Designing a nanobody against the flagellar protein FliL

The surface this nanobody covers on FliL, from Azospirillum sp. TSO22-1, is an arginine-rich helical face and the loops beside it. All structures and effects on binding here are computed, and none of these nanobodies has been made or assayed.

Target sequence: MYQRATQQKRIVTMMGARGNFAALPEMELNLGGARSMDLKVTLELKPRASAEVADRYSRRIIDRLYDDIRQHEPEELLGPGSASLVKRSVARAVRTETGQDMVKDVLIEKMLVK

Starting nanobody: QVQLVQSGGGLVQAGGSLRLSCAASVRLSSLSLMGWYRQAPGKQRELVADIYDDGEIVYADSGKGRFTISRDNAKNTVYLQMNRLKPEDTAVYYCHASRDDDFDDDAWGQGTQVTVSS

Predicted starting complex, target first:
């Protein structure tokens, strides 16, 4: 029924279709120590939420997300629970910038430390 | 179906304090997220504060340093303590709760007016 993190491949296949989803621009986070993380997420929106609103705010959402994630130590972003931490940060950035609780789930398409 | 009943609010002079309360119809431990939002006339509803089931707390910039979210599990109640209130804090404040990422089953309180006069 769900398993959204483990079903990411199916969700990625759907990304080209319009619906109640909004893809955020990919971002690169500097983690210190010559490390960085590439992060690409797609928002699954609640049924009544507007993808146009999410898209309109996408730049501001990304800017806030960048600031929020940088408050964590790099070890937290690399350890157990990092996916949950990232998803919470994304949903929070969306709520903060839009003023609306519009995210049903956050679909992580890429979370790569290099 | 989670029900949220708000209390508190009202009229206060700038610099004053108010505490908002939000009682849930279920145990707070069954909720993954609770928070406070506010909406001023003609504006979109904006986040004020979140508290997660693991105790993580996040504040929006507008109230950071002045507002405190807390919970009392025995009373199934979440609070927002608002200090050093400003006229810009005038809004209807809403309690929010969420139980599950896979369902659209968010609960909202009825709203309480906070009015800060100069």
């Amino acid at each position: 029924m769900y398993q959204r993190a483990t079903q990411q491949k199916r969700i990625v296949t759907m990304m080209g279709a319009r619906g109640n989803f909004a893809a955020l621009p990919e971002m690169e986070l500097n983690l210190g120590g010559a490390r960085s993380m590439d992060l690409k997420v797609t928002l699954e929106l609640k049924p009544r939420a507007s993808a146009e609103v999410a898209d309109r705010y996408s730049r501001r959402i990304i800017d806030r997300l960048y600031d929020d994630i940088r408050q964590h130590e790099p070890e937290e972003l690399l350890g157990p629970g990092s996916a949950s931490l990232v998803k919470r940060s994304v949903a929070r950035a969306v709520r903060t910038e839009t003023g609306q609780d519009m995210v049903k789930d956050v679909l992580i398409e890429k979370m790569l430390v290099k | 179906q989670v029900q949220l009943v708000q209390s508190g609010g009202g009229l206060v002079q700038a610099g004053g304090s108010l505490r908002l309360s939000c009682a849930a119809s279920v145990r707070l431990s069954s909720l993954s997220l609770m928070g406070w939002y506010r909406q001023a006339p003609g504006k979109q509803r904006e986040l004020v504060a979140d508290i997660y089931d693991d105790g993580e707390i996040v504040y929006a910039d507008s109230g950071k340093g002045r507002f405190t979210i807390s919970r009392d599990n025995a009373k199934n109640t979440v609070y927002l303590q608002m200090n050093r209130l400003k006229p810009e804090d005038t809004a209807v404040y809403y309690c929010h709760a969420s139980r599950d990422d896979d369902f659209d089953d968010d609960a909202w309180g009825q709203g309480t007016q906070v009015t800060v006069s100069s």

Residues are numbered sequentially along each chain, without an antibody scheme. At the start, the binder's Leu33, Tyr37 and Asp50 meet the target's Arg95, while its CDR2 loop covers Arg88 and Arg92. Each step mutates the baseline, the best design so far. Mutated residues are always the binder's, and their contact partners are the target's.

Step 1 changes Tyr52 to Phe and Asp54 to Gln in CDR2. The tyrosine rests against Arg88, and the aspartate forms a salt bridge with it. Predicted affinity is lower, and no reliable pose emerges. Losing the charge pair or the hydroxyl could be responsible.

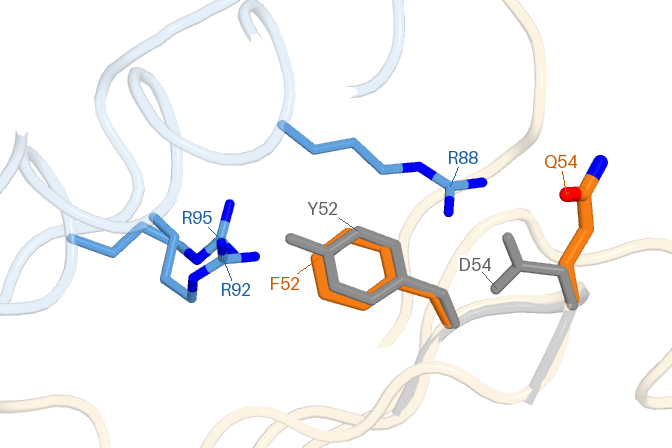
Tyr52 to Phe and Asp54 to Gln near Arg88, Arg92 and Arg95, with old side chains gray, new ones orange and target residues blue. Only one of the repeated predictions is pictured each time, with dashes for its possible hydrogen bonds; the text counts only contacts that most of the models share.

Step 2 mutates Ile57 to Thr, at a CDR2 position with no steady target contact. This lowers predicted affinity and leaves the pose uncertain, which the contacts do not explain.

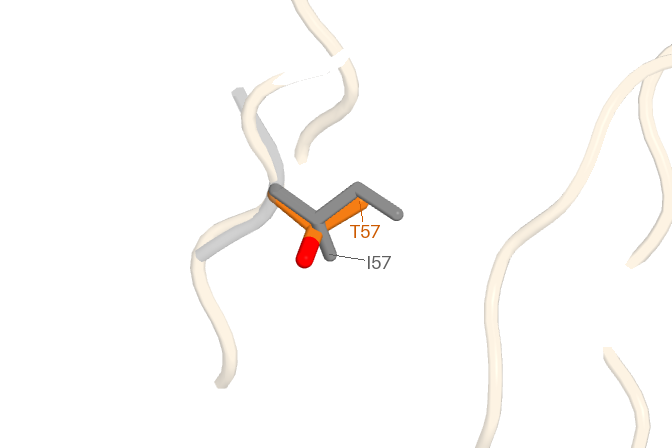
Ile57 to Thr, with no target residue close enough to draw.

Step 3 makes three CDR3 mutations: Asp101 to Gln, Phe103 to Met and Asp106 to Gln. The binder's Asp101 grazes Lys104, Phe103 has no regular partner, and Asp106 lies near the target's own Asp101. Predicted affinity is much higher, and this becomes the baseline. Gln101 lies against Lys104, Met103 against Lys46, Ala49, Gln100 and Met102, and Gln106 hydrogen-bonds to the backbone of the target's Asp101. The binder's His96 also reaches that aspartate. Less repulsion and better packing may both help, but no single mutation can take the credit.

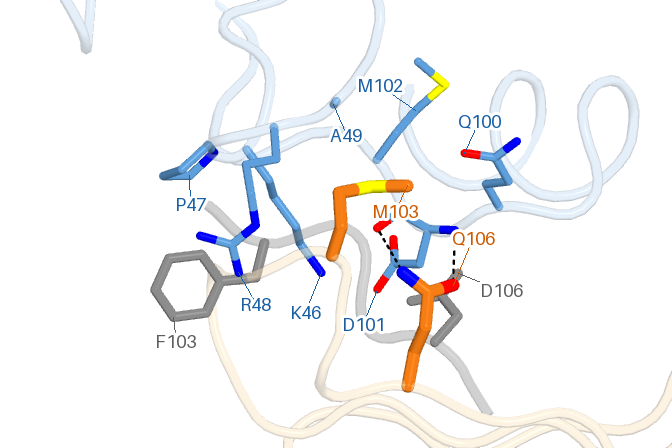
Phe103 to Met and Asp106 to Gln by the target's Lys46, Gln100 and Asp101.

Step 4 combines Leu33 to Tyr in CDR1, Val58 to Asn in CDR2 and Ser98 to Gly in CDR3. Leu33 contacts Arg95, Val58 contacts Arg92, and Ser98 hydrogen-bonds to Lys46 and Asp101. The variant has far lower predicted affinity and no dependable pose. Tyrosine may crowd Arg95, and glycine lacks serine's hydroxyl.

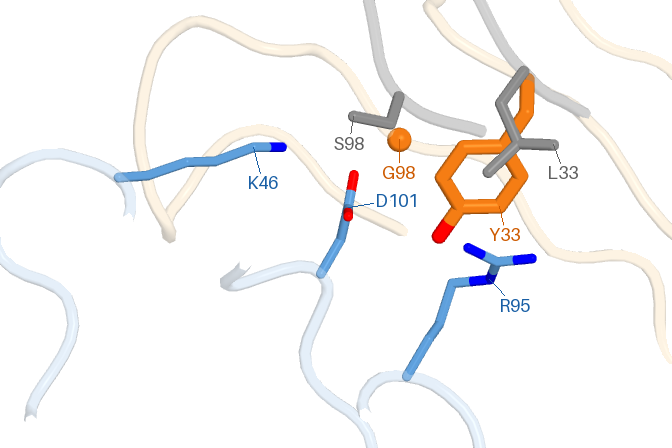
Leu33 to Tyr and Ser98 to Gly beside the target's Lys46, Arg95 and Asp101.

Step 5 takes Leu33 to Ser, Glu56 to Asp and Asp100 to Trp. Leu33 leans on Arg95, Glu56 pairs with Arg88, and Asp100 brushes Lys46. Predicted affinity is much lower, with the binder's position unresolved. One possible cause is that serine cannot cover arginine's aliphatic stem as leucine does.

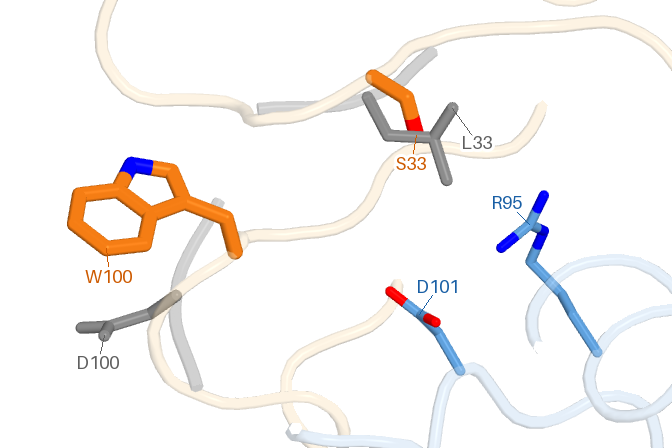
Asp100 to Trp and Leu33 to Ser, with the target's Arg95 and Asp101.

In step 6, Tyr52 to Leu accompanies Asp104 to Asn. Tyr52 touches Arg88 and hydrogen-bonds to Arg92, while Asp104 pairs with Arg48. Much lower predicted affinity follows, without a trustworthy pose. Both mutations remove chemistry suited to arginine: an aromatic ring with a hydroxyl, and a negative charge.

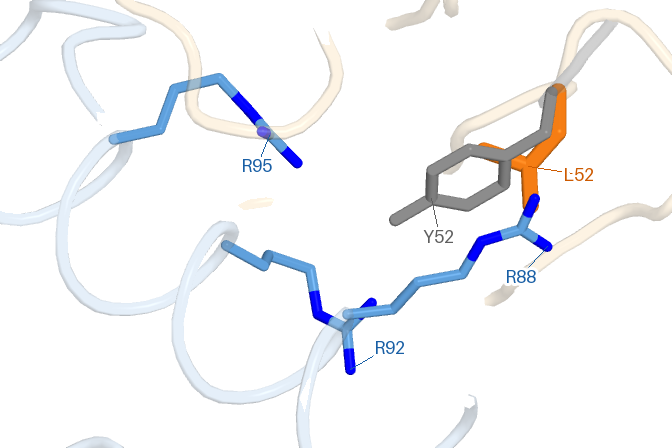
Tyr52 to Leu among Arg88, Arg92 and Arg95.

Step 7 returns Gln101 to Asp and shortens Gln106 to Asn. These glutamines contact Lys104 and the target's Asp101, respectively. Predicted affinity ends up far lower, and the pose is unclear. Asparagine may fall short of the backbone hydrogen bond, or the restored charge may disturb an already acidic CDR3.

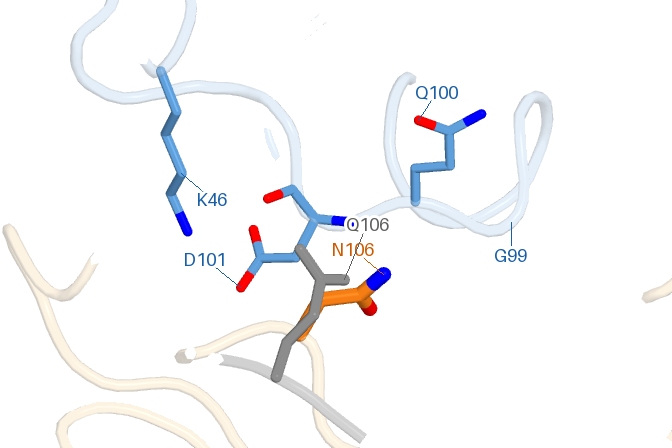
Gln106 to Asn near the target's Lys46, Gly99, Gln100 and Asp101.

Step 8 introduces His96 to Trp, Ser98 to Arg and Gln101 to Trp. His96 touches Arg95 and Asp101, Ser98 bonds to Lys46 and Asp101, and Gln101 meets Lys104. The result is far lower predicted affinity and no convincing placement. Three larger side chains may overfill the space, with arginine also facing a positive lysine.

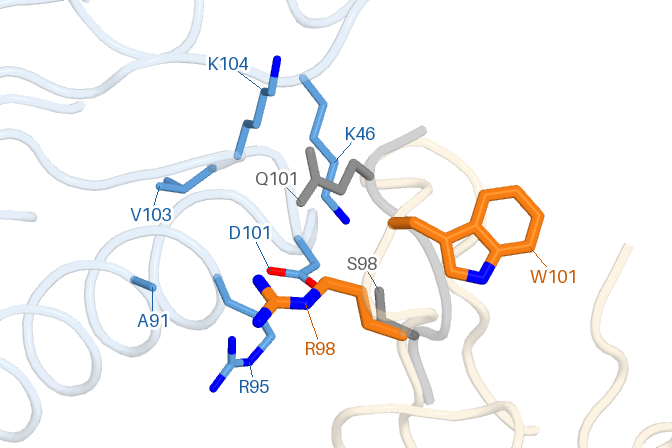
Ser98 to Arg and Gln101 to Trp around the target's Lys46, Asp101 and Lys104.

Step 9 changes only Asp54 to Phe, at a salt bridge with Arg88. Predicted affinity is much lower, and the complex cannot be modelled with confidence. This suggests that the carboxylate matters and a hydrophobic ring cannot replace it.

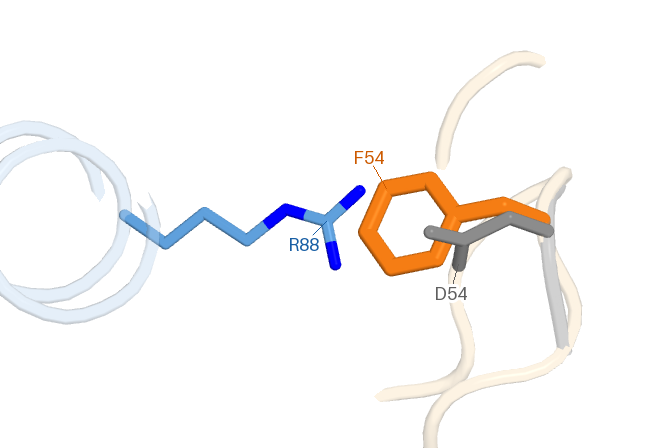
Asp54 to Phe beside Arg88.

Step 10 pairs Tyr52 to His with Asp102 to Gly. The tyrosine engages Arg88 and Arg92, and the aspartate bridges to Arg48. This pair gives much lower predicted affinity and an unsettled pose. Histidine may lack tyrosine's reach, while glycine removes a charge and may loosen CDR3.

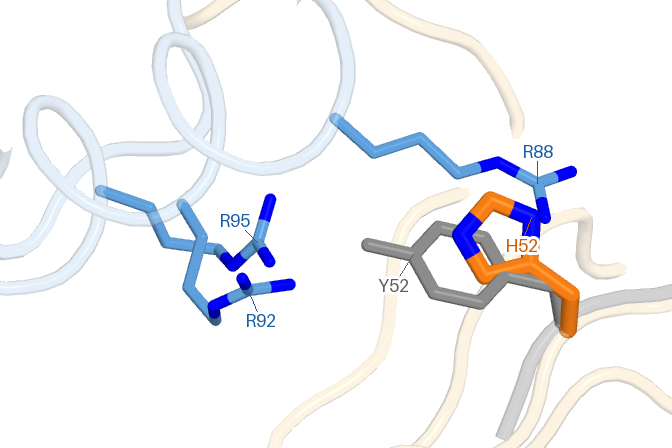
Tyr52 to His with Arg88, Arg92 and Arg95.

Step 11 mutates Val58 to Gly, where the valine sits against Arg92. Predicted affinity is higher, so the mutation joins the baseline. Glycine hardly touches Arg92, which now pairs with the binder's Glu56, and the framework's Leu47 reaches Arg95. Some CDR3 contacts go, including Asp102's bridge to Arg48. Removing the valine probably lets the binder settle differently around the arginines.

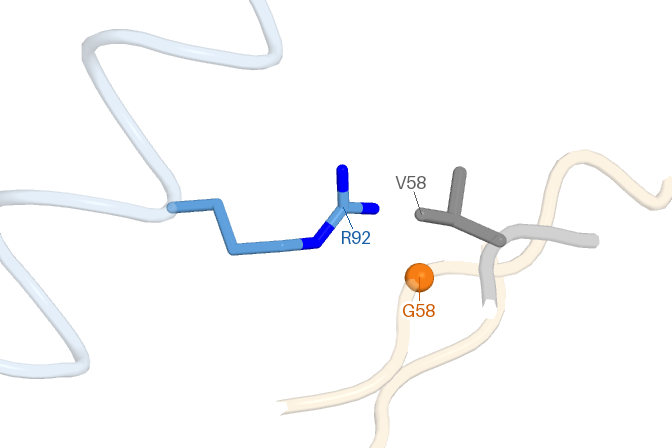
Val58 to Gly next to Arg92.

Step 12 trims Leu33 to Val at its contact with Arg95. That single mutation leaves predicted affinity far lower. Valine only skims Arg95 and Asp101, so leucine's extra length appears necessary for packing.

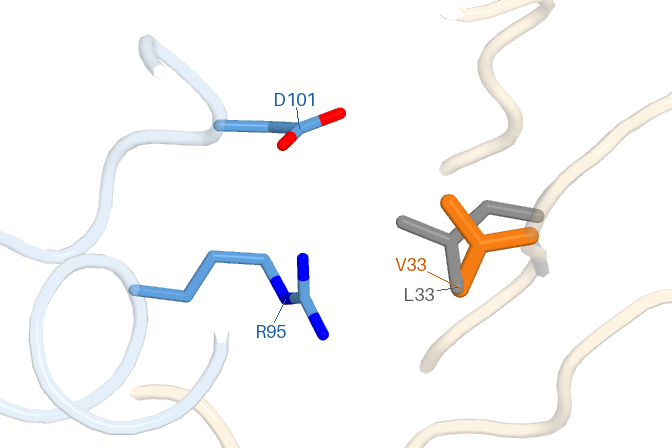
Leu33 to Val near the target's Arg95 and Asp101.

Step 13 changes His96 to Asp, where the histidine rests on the target's Asp101. Predicted affinity is much lower. Two carboxylates now sit close together, and the binder's Gln106 loses its hydrogen bond to the target backbone. Repulsion is the likely cause: even a largely positive surface has acidic spots.

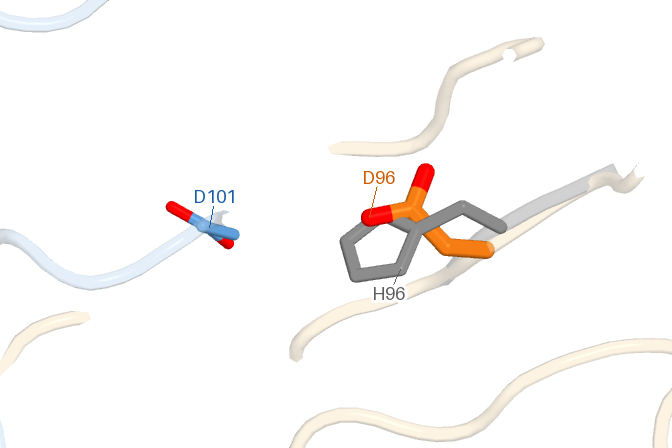
His96 to Asp facing the target's Asp101.

Step 14 combines Glu56 to Asp with Ile57 to Thr. Glu56 bridges to Arg88 and Arg92, and Ile57 lightly touches Arg92. With higher predicted affinity, the pair enters the baseline. Asp56 keeps only the Arg88 bridge, and Thr57 remains marginal, so the contacts do not explain the gain. Both mutations appeared in earlier unsuccessful variants, which suggests that their effects depend on the surrounding sequence.

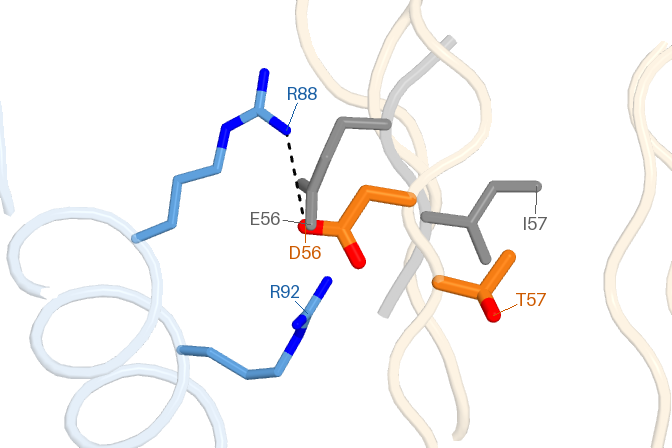
Glu56 to Asp and Ile57 to Thr beside Arg88 and Arg92.

Step 15 brings Asp50 to Tyr, His96 to Pro and Asp105 to Trp. Asp50 pairs with both Arg92 and Arg95, His96 touches Asp101, and Asp105 has no lasting partner. Predicted affinity is far lower, and no clear pose results. Losing a double salt bridge is a plausible cause, though proline could also distort the base of CDR3.

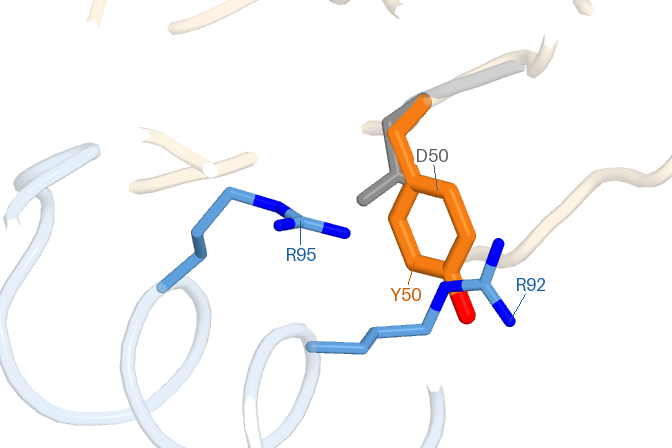
Asp50 to Tyr by Arg92 and Arg95.

Step 16 makes Tyr52 to Phe, Asp54 to Thr and Asp56 to Gly. All three original residues contact Arg88, and Tyr52 also hydrogen-bonds to Arg95. Again predicted affinity is much lower, with the pose in doubt. Removing two acids and a hydroxyl probably leaves these arginines short of partners.

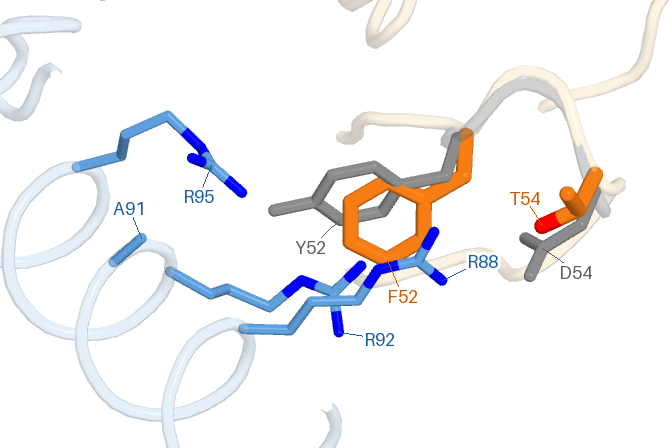
Tyr52 to Phe and Asp54 to Thr near Arg88, Arg92 and Arg95.

Step 17 joins Leu33 to Val, Tyr52 to Asp and Asp56 to Gln. Leu33 and Tyr52 contact Arg95, while Tyr52 and Asp56 contact Arg88. The combination has far lower predicted affinity. Val33 and Asp52 make only glancing contacts, Gln56 lies against Arg88 without a charge, and Asp54 loses its bridge. Val33 is harmful alone, so the others' share is uncertain.

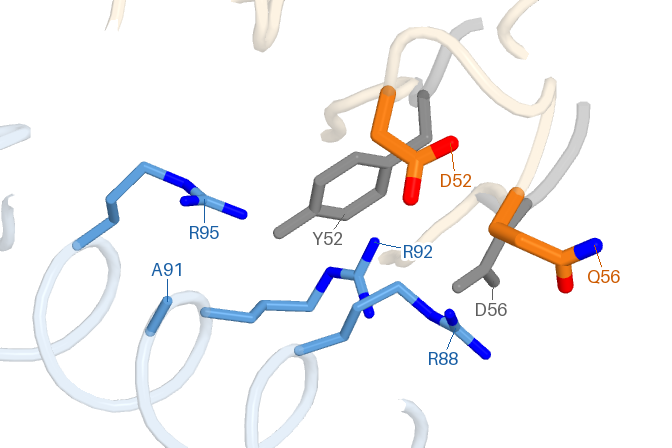
Tyr52 to Asp and Asp56 to Gln with Arg88, Arg92 and Arg95.

Step 18 tries Asp56 to Glu, Gly58 to Ser and Met103 to Phe. Asp56 pairs with Arg88, Gly58 grazes Arg92, and Met103 by now has no steady contact. Predicted affinity is about the same, and the baseline stays. Glu56 keeps the bridge, Ser58 meets Arg92 and Phe103 brushes Lys104, but Asp50 loses its bridge to Arg92. Small gains and losses may cancel.

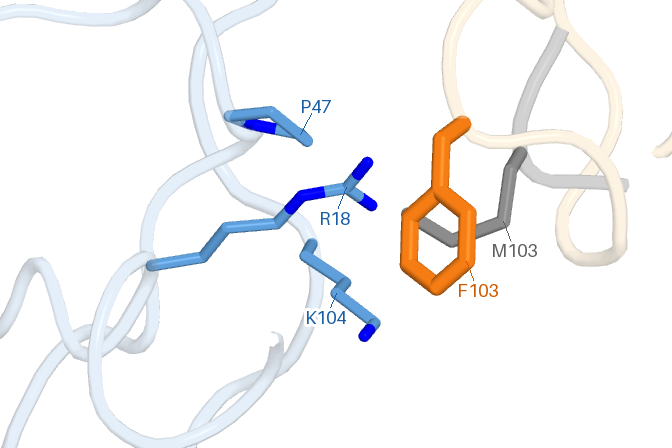
Met103 to Phe near Arg18, Pro47 and Lys104.

Step 19 changes Met103 to Tyr and Gln106 to Asp. The methionine lacks a partner, and the glutamine only skims Lys46 and Asp101. Predicted affinity is essentially unchanged, so neither mutation is kept. Tyr103 grazes Lys46 and Lys104, and Asp106 gains a salt bridge to Lys46 while lying near the target's Asp101. Attraction may offset repulsion here.

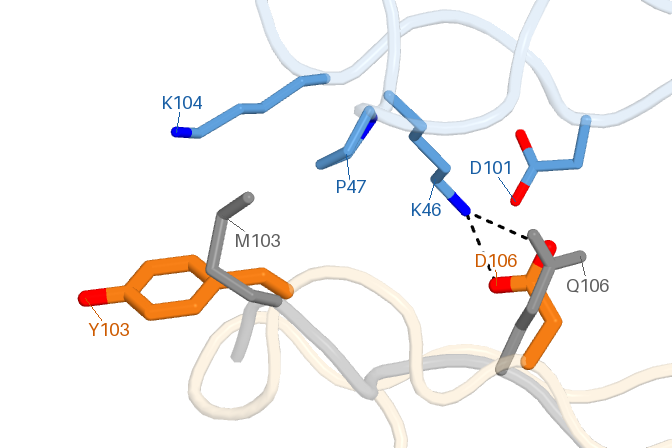
Met103 to Tyr and Gln106 to Asp near the target's Lys46, Asp101 and Lys104.

The best design is that of step 14, carrying Asp56, Thr57, Gly58, Gln101, Met103 and Gln106. Its predicted affinity is much higher than the starting design's, though its modelled interface is only moderately certain.

Final nanobody: QVQLVQSGGGLVQAGGSLRLSCAASVRLSSLSLMGWYRQAPGKQRELVADIYDDGDTGYADSGKGRFTISRDNAKNTVYLQMNRLKPEDTAVYYCHASRDQDMDDQAWGQGTQVTVSS

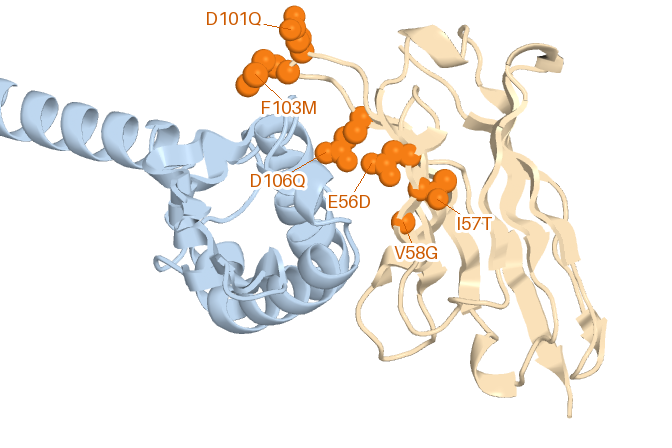
The final complex, with FliL pale blue, the nanobody pale orange and mutated side chains as orange spheres.

The predictions favor a binder that meets the target's Arg88, Arg92 and Arg95 with both charge and packing. That means acids at binder positions 50, 54 and 56, tyrosine at 52, leucine at 33 and a very small residue at 58. At the neighboring loops, they favor His96 against the target's Asp101 and Ser98 bonding to Lys46, while positions 103 and 106 appear more tolerant. The framework adds support, with Leu47 against the target's Arg95 and Thr96, and Asp61 paired with its Arg64. The predictions argue against shortening Leu33, stripping the CDR2 acids, placing an acid at 96 or loading CDR3 with several bulky residues at once.